# Reshaping a nanobody against a DUF6310 domain-containing protein

Our target was a DUF6310 domain-containing protein from Cystobacterineae.

The target sequence: MPHAGGANAHNKCADRIKNNSFPGWDVLVNGKQFDALVLATRTLWKVKTDDFDIHSPRSQAFFAKVKLPEIRREAKLAAQCGYNFVVGVKSAAHKAALEKLDKTLTIVVMNWC

The starting nanobody, numbered sequentially along the chain: QVQLQESGGGLVQAGGSLRLSCKASGIILSNYITTWYRQAPGKERELVALITTRGGTLTVDSVKGRFTISRDNVQNTVYLEMNNLKPEDTAVYYCNALIPETQEQYWGQGTQVTVSS

The two are predicted to dock like this:
Amino acid sequence: MPHAGGANAHNKCADRIKNNSFPGWDVLVNGKQFDALVLATRTLWKVKTDDFDIHSPRSQAFFAKVKLPEIRREAKLAAQCGYNFVVGVKSAAHKAALEKLDKTLTIVVMNWC
Amino acid sequence: QVQLQESGGGLVQAGGSLRLSCKASGIILSNYITTWYRQAPGKERELVALITTRGGTLTVDSVKGRFTISRDNVQNTVYLEMNNLKPEDTAVYYCNALIPETQEQYWGQGTQVTVSS
């Protein structure tokens, strides 16, 4: 399905994921929308383009904690449907914050963003 | 030359246990997400369990509590310990190693698990 919502920059980041099978489209999996799919590796992506680095370290930790429950649900749903799950972020600080909270998550810094 | 070699499959009675191994050469598995998949005849390949580069593990609900994935970095091997096996666990089990940033991936050849009632 075509991208629904999201800023133009967000959609551009998703569309430029290497080997993205459906650039310009969101992917619906069991009622949940993901930002990209790489079929060759069965990988679903969720893209976070927040300006994470503008926040203090304490605020960064708080924002990561608040977002974590939804990210975990997305990861579990992807696995139940047979897919790897990746969260794309814009900075190493965002990646580190999420990884500190949950080592089962796969977080990639989207340098093409 | 990268190679993933699965082993440890076989025939086992329901309620029994097996440990599958995925030994790698040409790559270091701790740098990859390593995933066990399975495929029964006539069905799509499905994800069973994975272990991340940071050592976090995830298992699907159908095998949660019965299957455990682990990694031995010295042996460069990922394991799937399967307990309380059921006939519906019968499948070819495949090992996959993936780097999501580059989409580099490798597959093993598979090992057959057959669970008799």

Every structure and binding effect described here was predicted by computer, and none was measured at the bench.

## The three CDR loops

The first mutant carried p.Arg54Tyr, in the nanobody's CDR2, and its predicted binding was weaker than that of the starting design. Arg54 had rested against the target's Glu99 and formed a salt bridge with it. Tyrosine has no positive charge to offer a glutamate, which may explain the loss. The mutant could not be placed reliably on the target, though, so we had no new contacts to examine. The starting design remained the current lead.

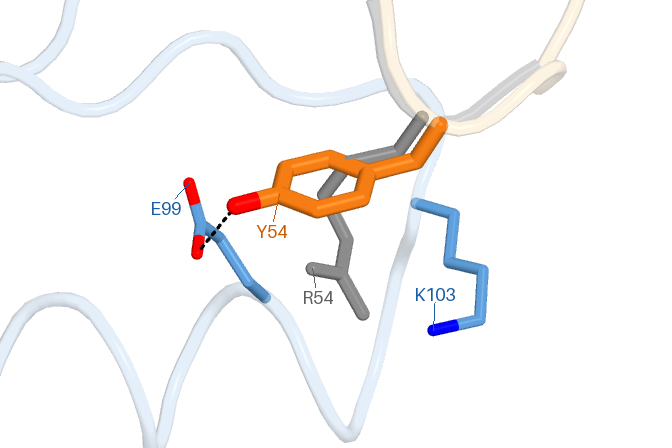
The change p.Arg54Tyr near target Glu99 and Lys103, with the old side chain in gray, the new one in orange and the target's residues in blue. The close-ups each come from a single predicted structure, whose polar contacts are dashed; some don't hold up in repeat predictions, and the text doesn't count them.

Next came p.Asn31Ile, in CDR1, which left predicted binding about the same. Neither asparagine nor isoleucine made steady contact with the target, so trading a polar side chain for a hydrophobic one presumably had little to act on. Asn31 stayed.

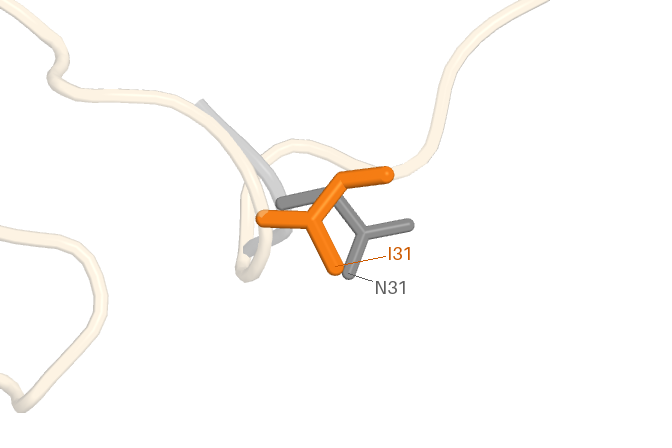
The change p.Asn31Ile, with no target residue close enough to be drawn.

In CDR3, the mutant with p.Leu98Ile outperformed the current lead in silico. Leucine had leaned on the target's Thr41 and Asn84, whereas isoleucine kept only Thr41. Around it, the binder's Thr35 gained a hydrogen bond to target Asn84, binder Tyr37 met target Arg42, and binder Leu58 met target Thr104, while binder Pro100 left target Val86. Isoleucine is the same size as leucine but branches nearer the backbone, and that shape may have let its neighbours settle differently. Ile98 was carried forward.

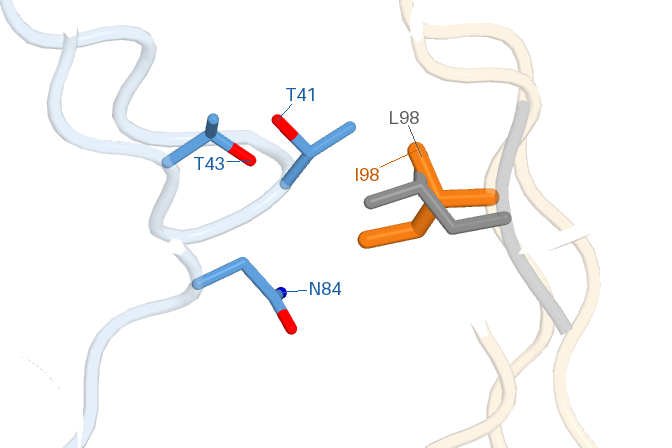
The change p.Leu98Ile beside target Thr41, Thr43 and Asn84.

On that background came p.Ile33Asn, in CDR1, a change expected to enhance affinity. Isoleucine had simply lain against the target's Thr106, while asparagine made a hydrogen bond to it. Threonine carries a hydroxyl as well as a methyl group, so a compact amide was plausibly the better partner. Elsewhere, the binder's Leu58 traded target Thr104 for Lys76 and Ala79, and the binder's Gln103 lost touch with target Val38 and Trp45. The current lead now held both Asn33 and Ile98.

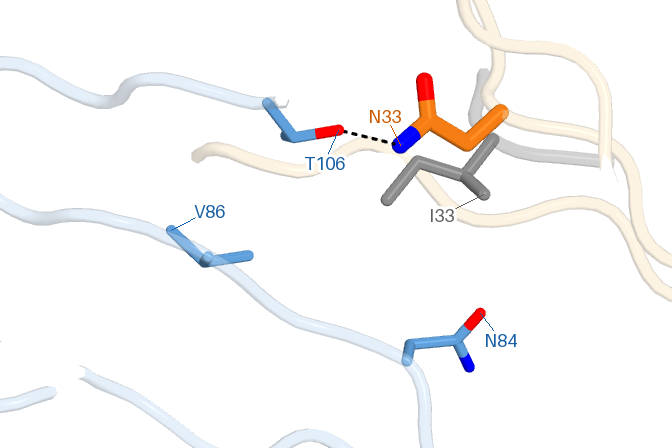
The change p.Ile33Asn with target Asn84, Val86 and Thr106.

## CDR2 and the target loop at Lys103 and Thr104

Back in CDR2, p.Gly56Arg made predicted binding far weaker. Glycine had only grazed the target's Lys103 and Thr104, and with arginine no dependable arrangement of the complex emerged. A long, positive side chain might have crowded that loop or been repelled by its lysine, but this mutant alone could not separate size from charge. The change was dropped.

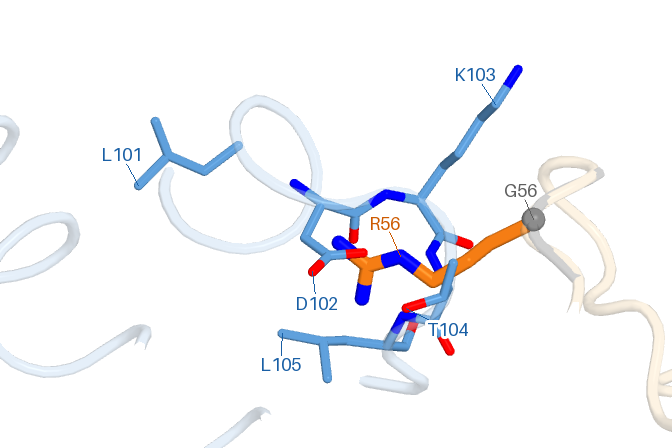
The p.Gly56Arg mutant laid onto the earlier design's pose, alongside target residues Leu101 through Leu105.

The same position then received p.Gly56Ser, and this mutant underperformed the current lead in silico by a wide margin. Glycine's light touch on the loop again gave way to an uncertain placement. Serine is small and neutral, so charge could hardly be the whole story. More likely there was no room for a side chain, or CDR2 needed a backbone conformation that glycine adopts more easily than other residues do. Gly56 was retained.

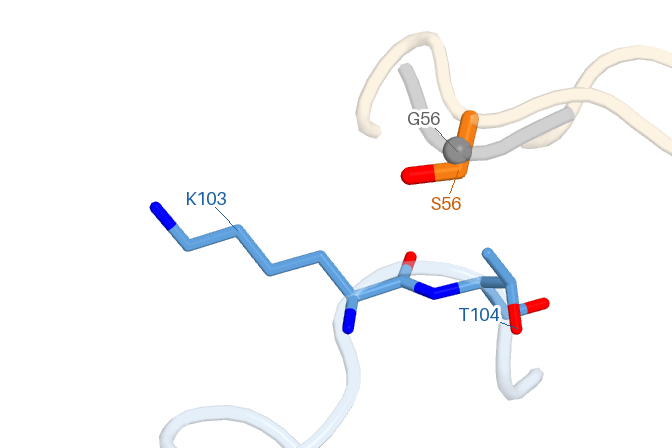
The change p.Gly56Ser next to target Lys103 and Thr104.

A few residues away, p.Thr52Glu was expected to reduce affinity greatly. The binder's Thr52 had hydrogen-bonded to the backbone of target Lys103 while nestling against Thr104. The glutamate mutant had no trustworthy binding position. Glutamate is longer, is charged and normally cannot donate a hydrogen bond from its side chain, so it probably fitted poorly this close to the target's backbone. It was not kept.

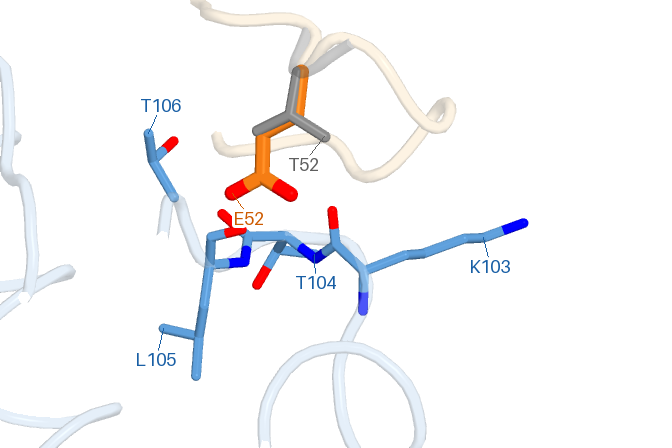
The p.Thr52Glu mutant overlaid on the earlier design's pose, with target Lys103, Thr104, Leu105 and Thr106.

With p.Thr52Val, predicted binding was weaker than for the current lead. Valine gave us a useful comparison, because it has nearly the shape of threonine, with a methyl in place of the hydroxyl. It preserved the contact with target Thr104 and lost the hydrogen bond to the Lys103 backbone. Together, the two mutants suggested that a compact shape did part of the job and the hydroxyl added to it. Thr52 stayed.

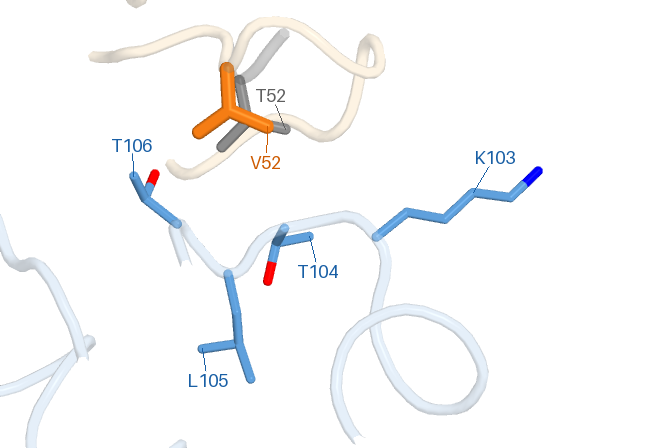
The change p.Thr52Val facing target residues Lys103 through Thr106.

## CDR1 and CDR3 near the target's strands

The next mutant returned to CDR1 with p.Asn33Arg, and it heavily underperformed the current lead in silico. Like asparagine, arginine hydrogen-bonded to target Thr106. The binder's framework even gained contacts: Tyr37 bonded to the backbone of target Thr41, Glu44 formed a salt bridge with target Arg42, and the backbone of binder Arg45 bonded to that same residue. However, binder Thr35 lost its bond to target Asn84, and binder Leu58 and Thr59 both let go of target Lys76. The longer side chain may have nudged the nanobody into a less favorable seat, for which the new contacts did not compensate. Asn33 remained.

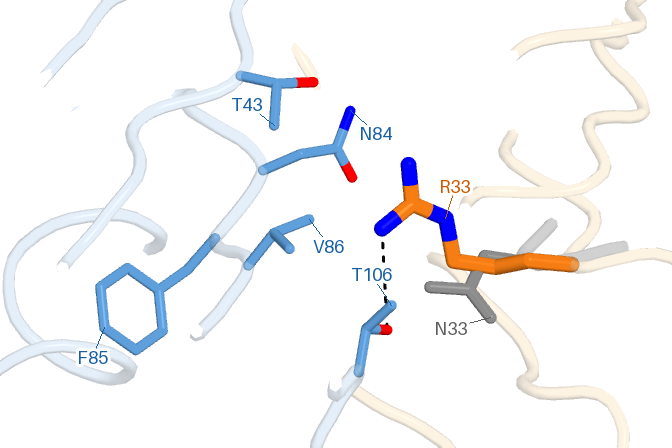
The change p.Asn33Arg among target Thr43, Asn84, Phe85, Val86 and Thr106.

Then came p.Ile99Asn, in CDR3, and predicted binding was stronger. Neither residue held a steady contact with the target, so no direct interaction explained the gain. Farther along the loop, the backbone of binder Thr102 gained a hydrogen bond to target Lys18, and binder Gln103 gained one to that lysine's backbone. Binder Glu101 left target Val108, and binder Leu58 moved from target Lys76 and Ala79 back to Thr104. Perhaps asparagine altered how CDR3 presented its other residues. Asn99 joined Asn33 and Ile98 in the current lead.

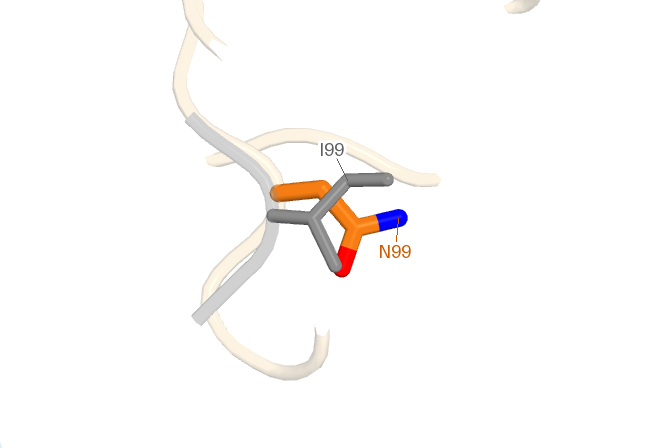
The change p.Ile99Asn, with no target residue near enough to appear.

Against this new lead, p.Asn33Asp in CDR1 was expected to reduce affinity sharply. Asparagine had supplied the hydrogen bond to target Thr106, and with aspartate the complex could not be modelled with confidence. The two side chains are almost the same size, but aspartate gives up the amide's hydrogen-bond donor and adds a negative charge that is costly to bury. Taken with isoleucine and arginine, this pointed to a preference for something compact, polar and neutral. The change was discarded.

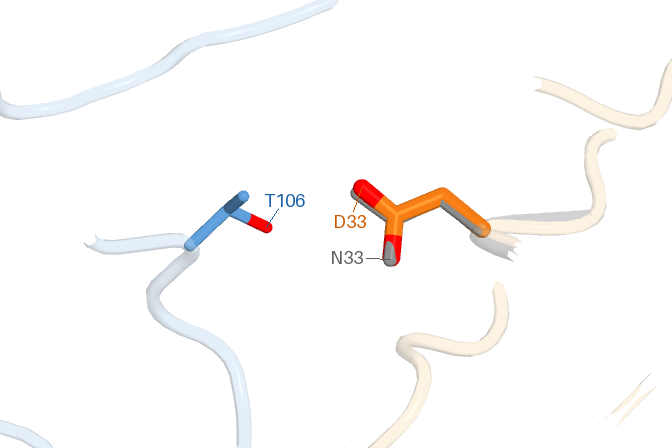
The p.Asn33Asp mutant placed on the earlier design's pose, beside target Thr106.

## CDR2 and the target's helices

The CDR2 change p.Gly56Ser came up again, now with Asn99 in place, and predicted binding was far weaker than for the current lead. Where glycine had brushed target Lys103 and Thr104, serine once more left the nanobody's position unresolved. The altered CDR3 had apparently done nothing to relax this constraint, and glycine stayed.

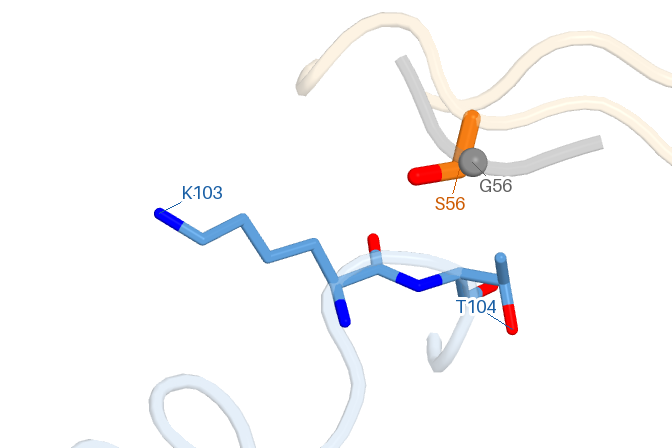
The change p.Gly56Ser, shown with target Lys103 and Thr104.

The mutant with p.Arg54Phe greatly underperformed the current lead in silico. In that lead, Arg54 lay against target Glu99 and Lys103 and formed a salt bridge with the glutamate, which sits in a helix. Phenylalanine still touched both residues but could not make the bridge. Since the contacts survived and the charge pairing did not, the charge looked like the important contribution, a reading that also fitted the earlier tyrosine. Arg54 was kept.

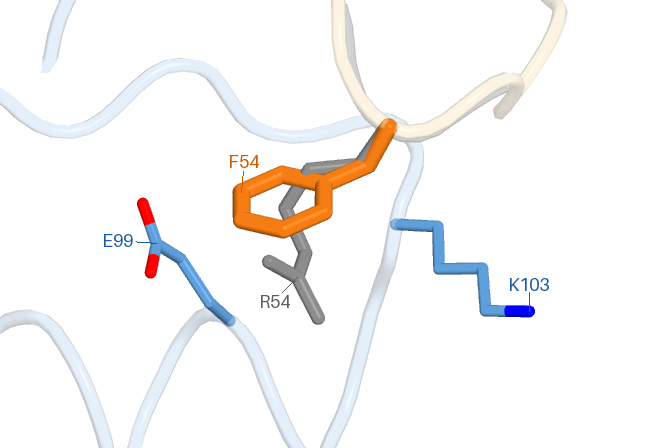
The change p.Arg54Phe against target Glu99 and Lys103.

Next was p.Gly56Tyr, which was expected to reduce affinity substantially. Glycine's faint contact with the target loop was replaced by no reliable picture of the complex at all. If this spot could not accommodate serine, whether for lack of space or through backbone strain, an aromatic ring would probably face the same obstacle. The current lead was unchanged.

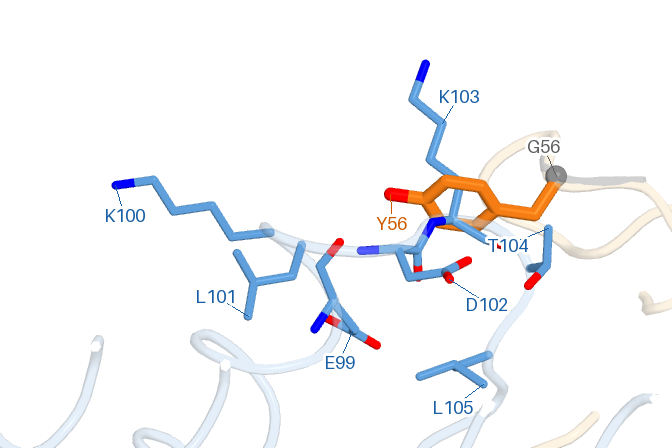
The p.Gly56Tyr mutant superimposed on the earlier design's pose, near target residues Glu99 through Leu105.

Farther along CDR2, p.Leu58Arg performed about as well as the current lead in silico. Leucine had sat against target Ala75 and Thr104. Arginine stretched along the target helix at Ala75, Lys76 and Ala79 and hydrogen-bonded to Thr104, but the backbone of binder Thr59 lost its bond to Lys76. Arginine's hydrocarbon stem can stand in for some of leucine's surface, and the gains and losses may have cancelled out. Leu58 remained.

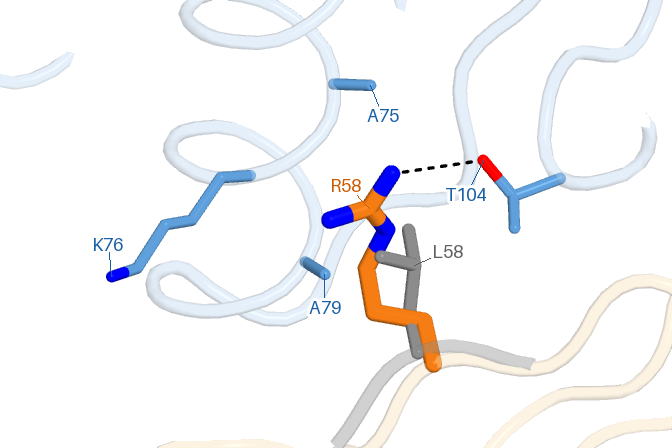
The change p.Leu58Arg with target Ala75, Lys76, Ala79 and Thr104.

With p.Arg54Gly, predicted binding became much weaker. The salt bridge and the contact with target Glu99 disappeared, leaving only a glancing touch on Lys103. Hydrogen bonds were also lost elsewhere, between binder Tyr37 and target Asn84 and between the binder's Thr102 backbone and target Lys18. Replacements both bulky and tiny had now fallen short at position 54, and the missing positive charge was the simplest shared explanation. Arginine stayed.

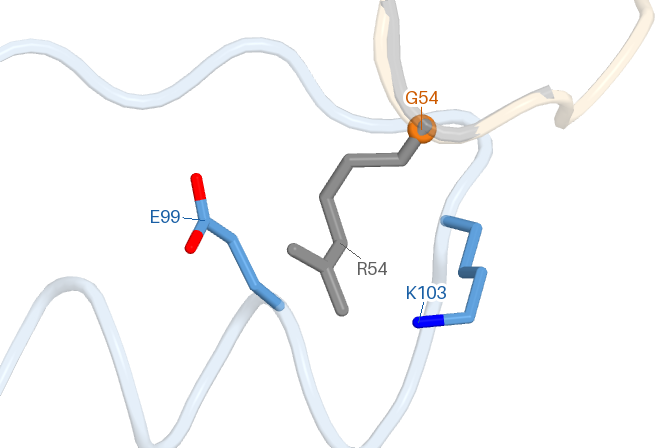
The change p.Arg54Gly opposite target Glu99 and Lys103.

Another mutant carried p.Gly56Gln, and it underperformed the current lead in silico by a large margin. Glycine had skimmed target Lys103 and Thr104, while glutamine yielded no convincing bound arrangement. A flexible, neutral side chain thus went the way of the charged, small and aromatic ones, which supported the idea that this position needed glycine itself. The change was set aside.

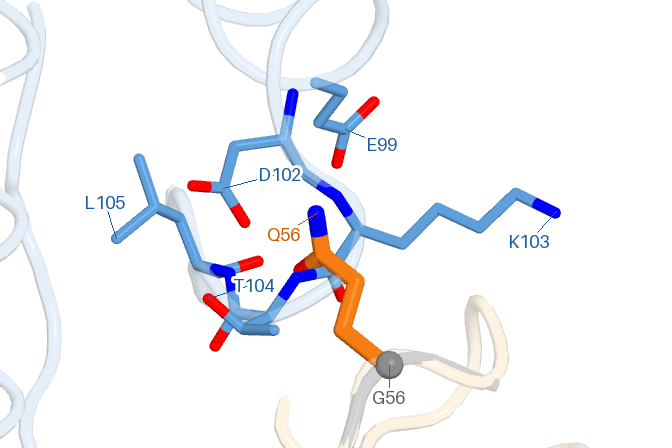
The p.Gly56Gln mutant laid over the earlier design's pose, with target Glu99 and Asp102 through Leu105.

The change p.Leu58Met was expected to leave affinity essentially unchanged. Methionine kept leucine's contact with target Ala75 and reached Lys76 and Ala79 in place of Thr104. As with arginine, covering more of the helix brought no clear benefit, so this position seemed able to accept several side chains with a stretch of hydrocarbon. The current lead kept its leucine.

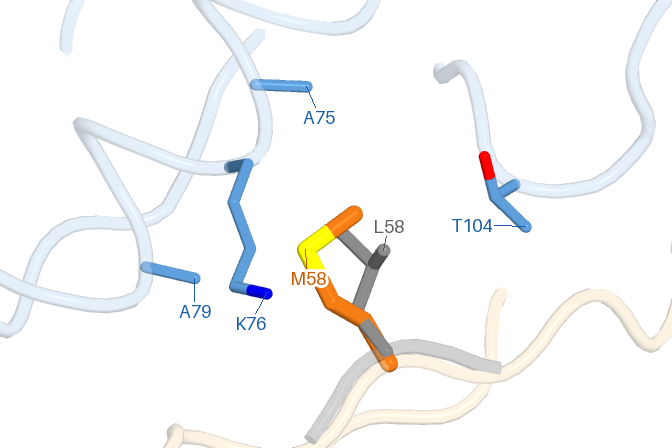
The change p.Leu58Met beside target Ala75, Lys76, Ala79 and Thr104.

## The interface as a whole

The best design overall combined p.Ile33Asn, p.Leu98Ile and p.Ile99Asn. Its predicted binding was far stronger than that of the starting nanobody, and its interface was modelled with confidence.

The final sequence: QVQLQESGGGLVQAGGSLRLSCKASGIILSNYNTTWYRQAPGKERELVALITTRGGTLTVDSVKGRFTISRDNVQNTVYLEMNNLKPEDTAVYYCNAINPETQEQYWGQGTQVTVSS

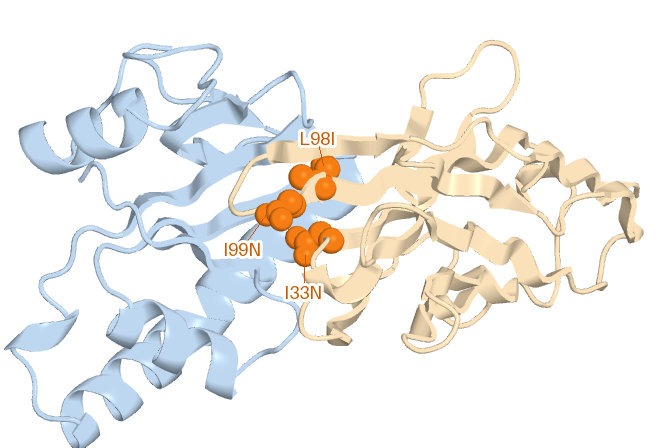
The whole final complex, with the target in pale blue, the binder in pale orange and the side chains that differ from the start as orange spheres.

So what did this target want from a binder? In CDR2, the predictions favored a positive arginine at position 54 to pair with target Glu99, a threonine at 52 to bond to the backbone of target Lys103, and a glycine at 56. Position 58 was more forgiving, with leucine, methionine and arginine about level. In CDR1, they favored a compact, neutral amide at position 33, facing target Thr106.

In CDR3, the predictions favored isoleucine over leucine at 98, against target Thr41, and asparagine over isoleucine at 99, probably for an indirect reason. The rest of that loop reached target Thr106 through Pro100, Lys95 through a salt bridge from Glu101, Lys18 through Thr102 and Gln103, Asn19 through Gln103, and Ala40 and Thr41 through Gln105. The binder's Tyr37, Leu47, Thr59, Val60 and Asp61 met the target between Lys76 and Asn84, with Asp61 forming a salt bridge to Lys76. These supporting residues were never changed, so their individual worth went untested.

As for what to avoid, the predictions disfavored every side chain tried at position 56, the loss of the positive charge at 54, the loss of the hydroxyl at 52, and a charged residue of either sign at 33.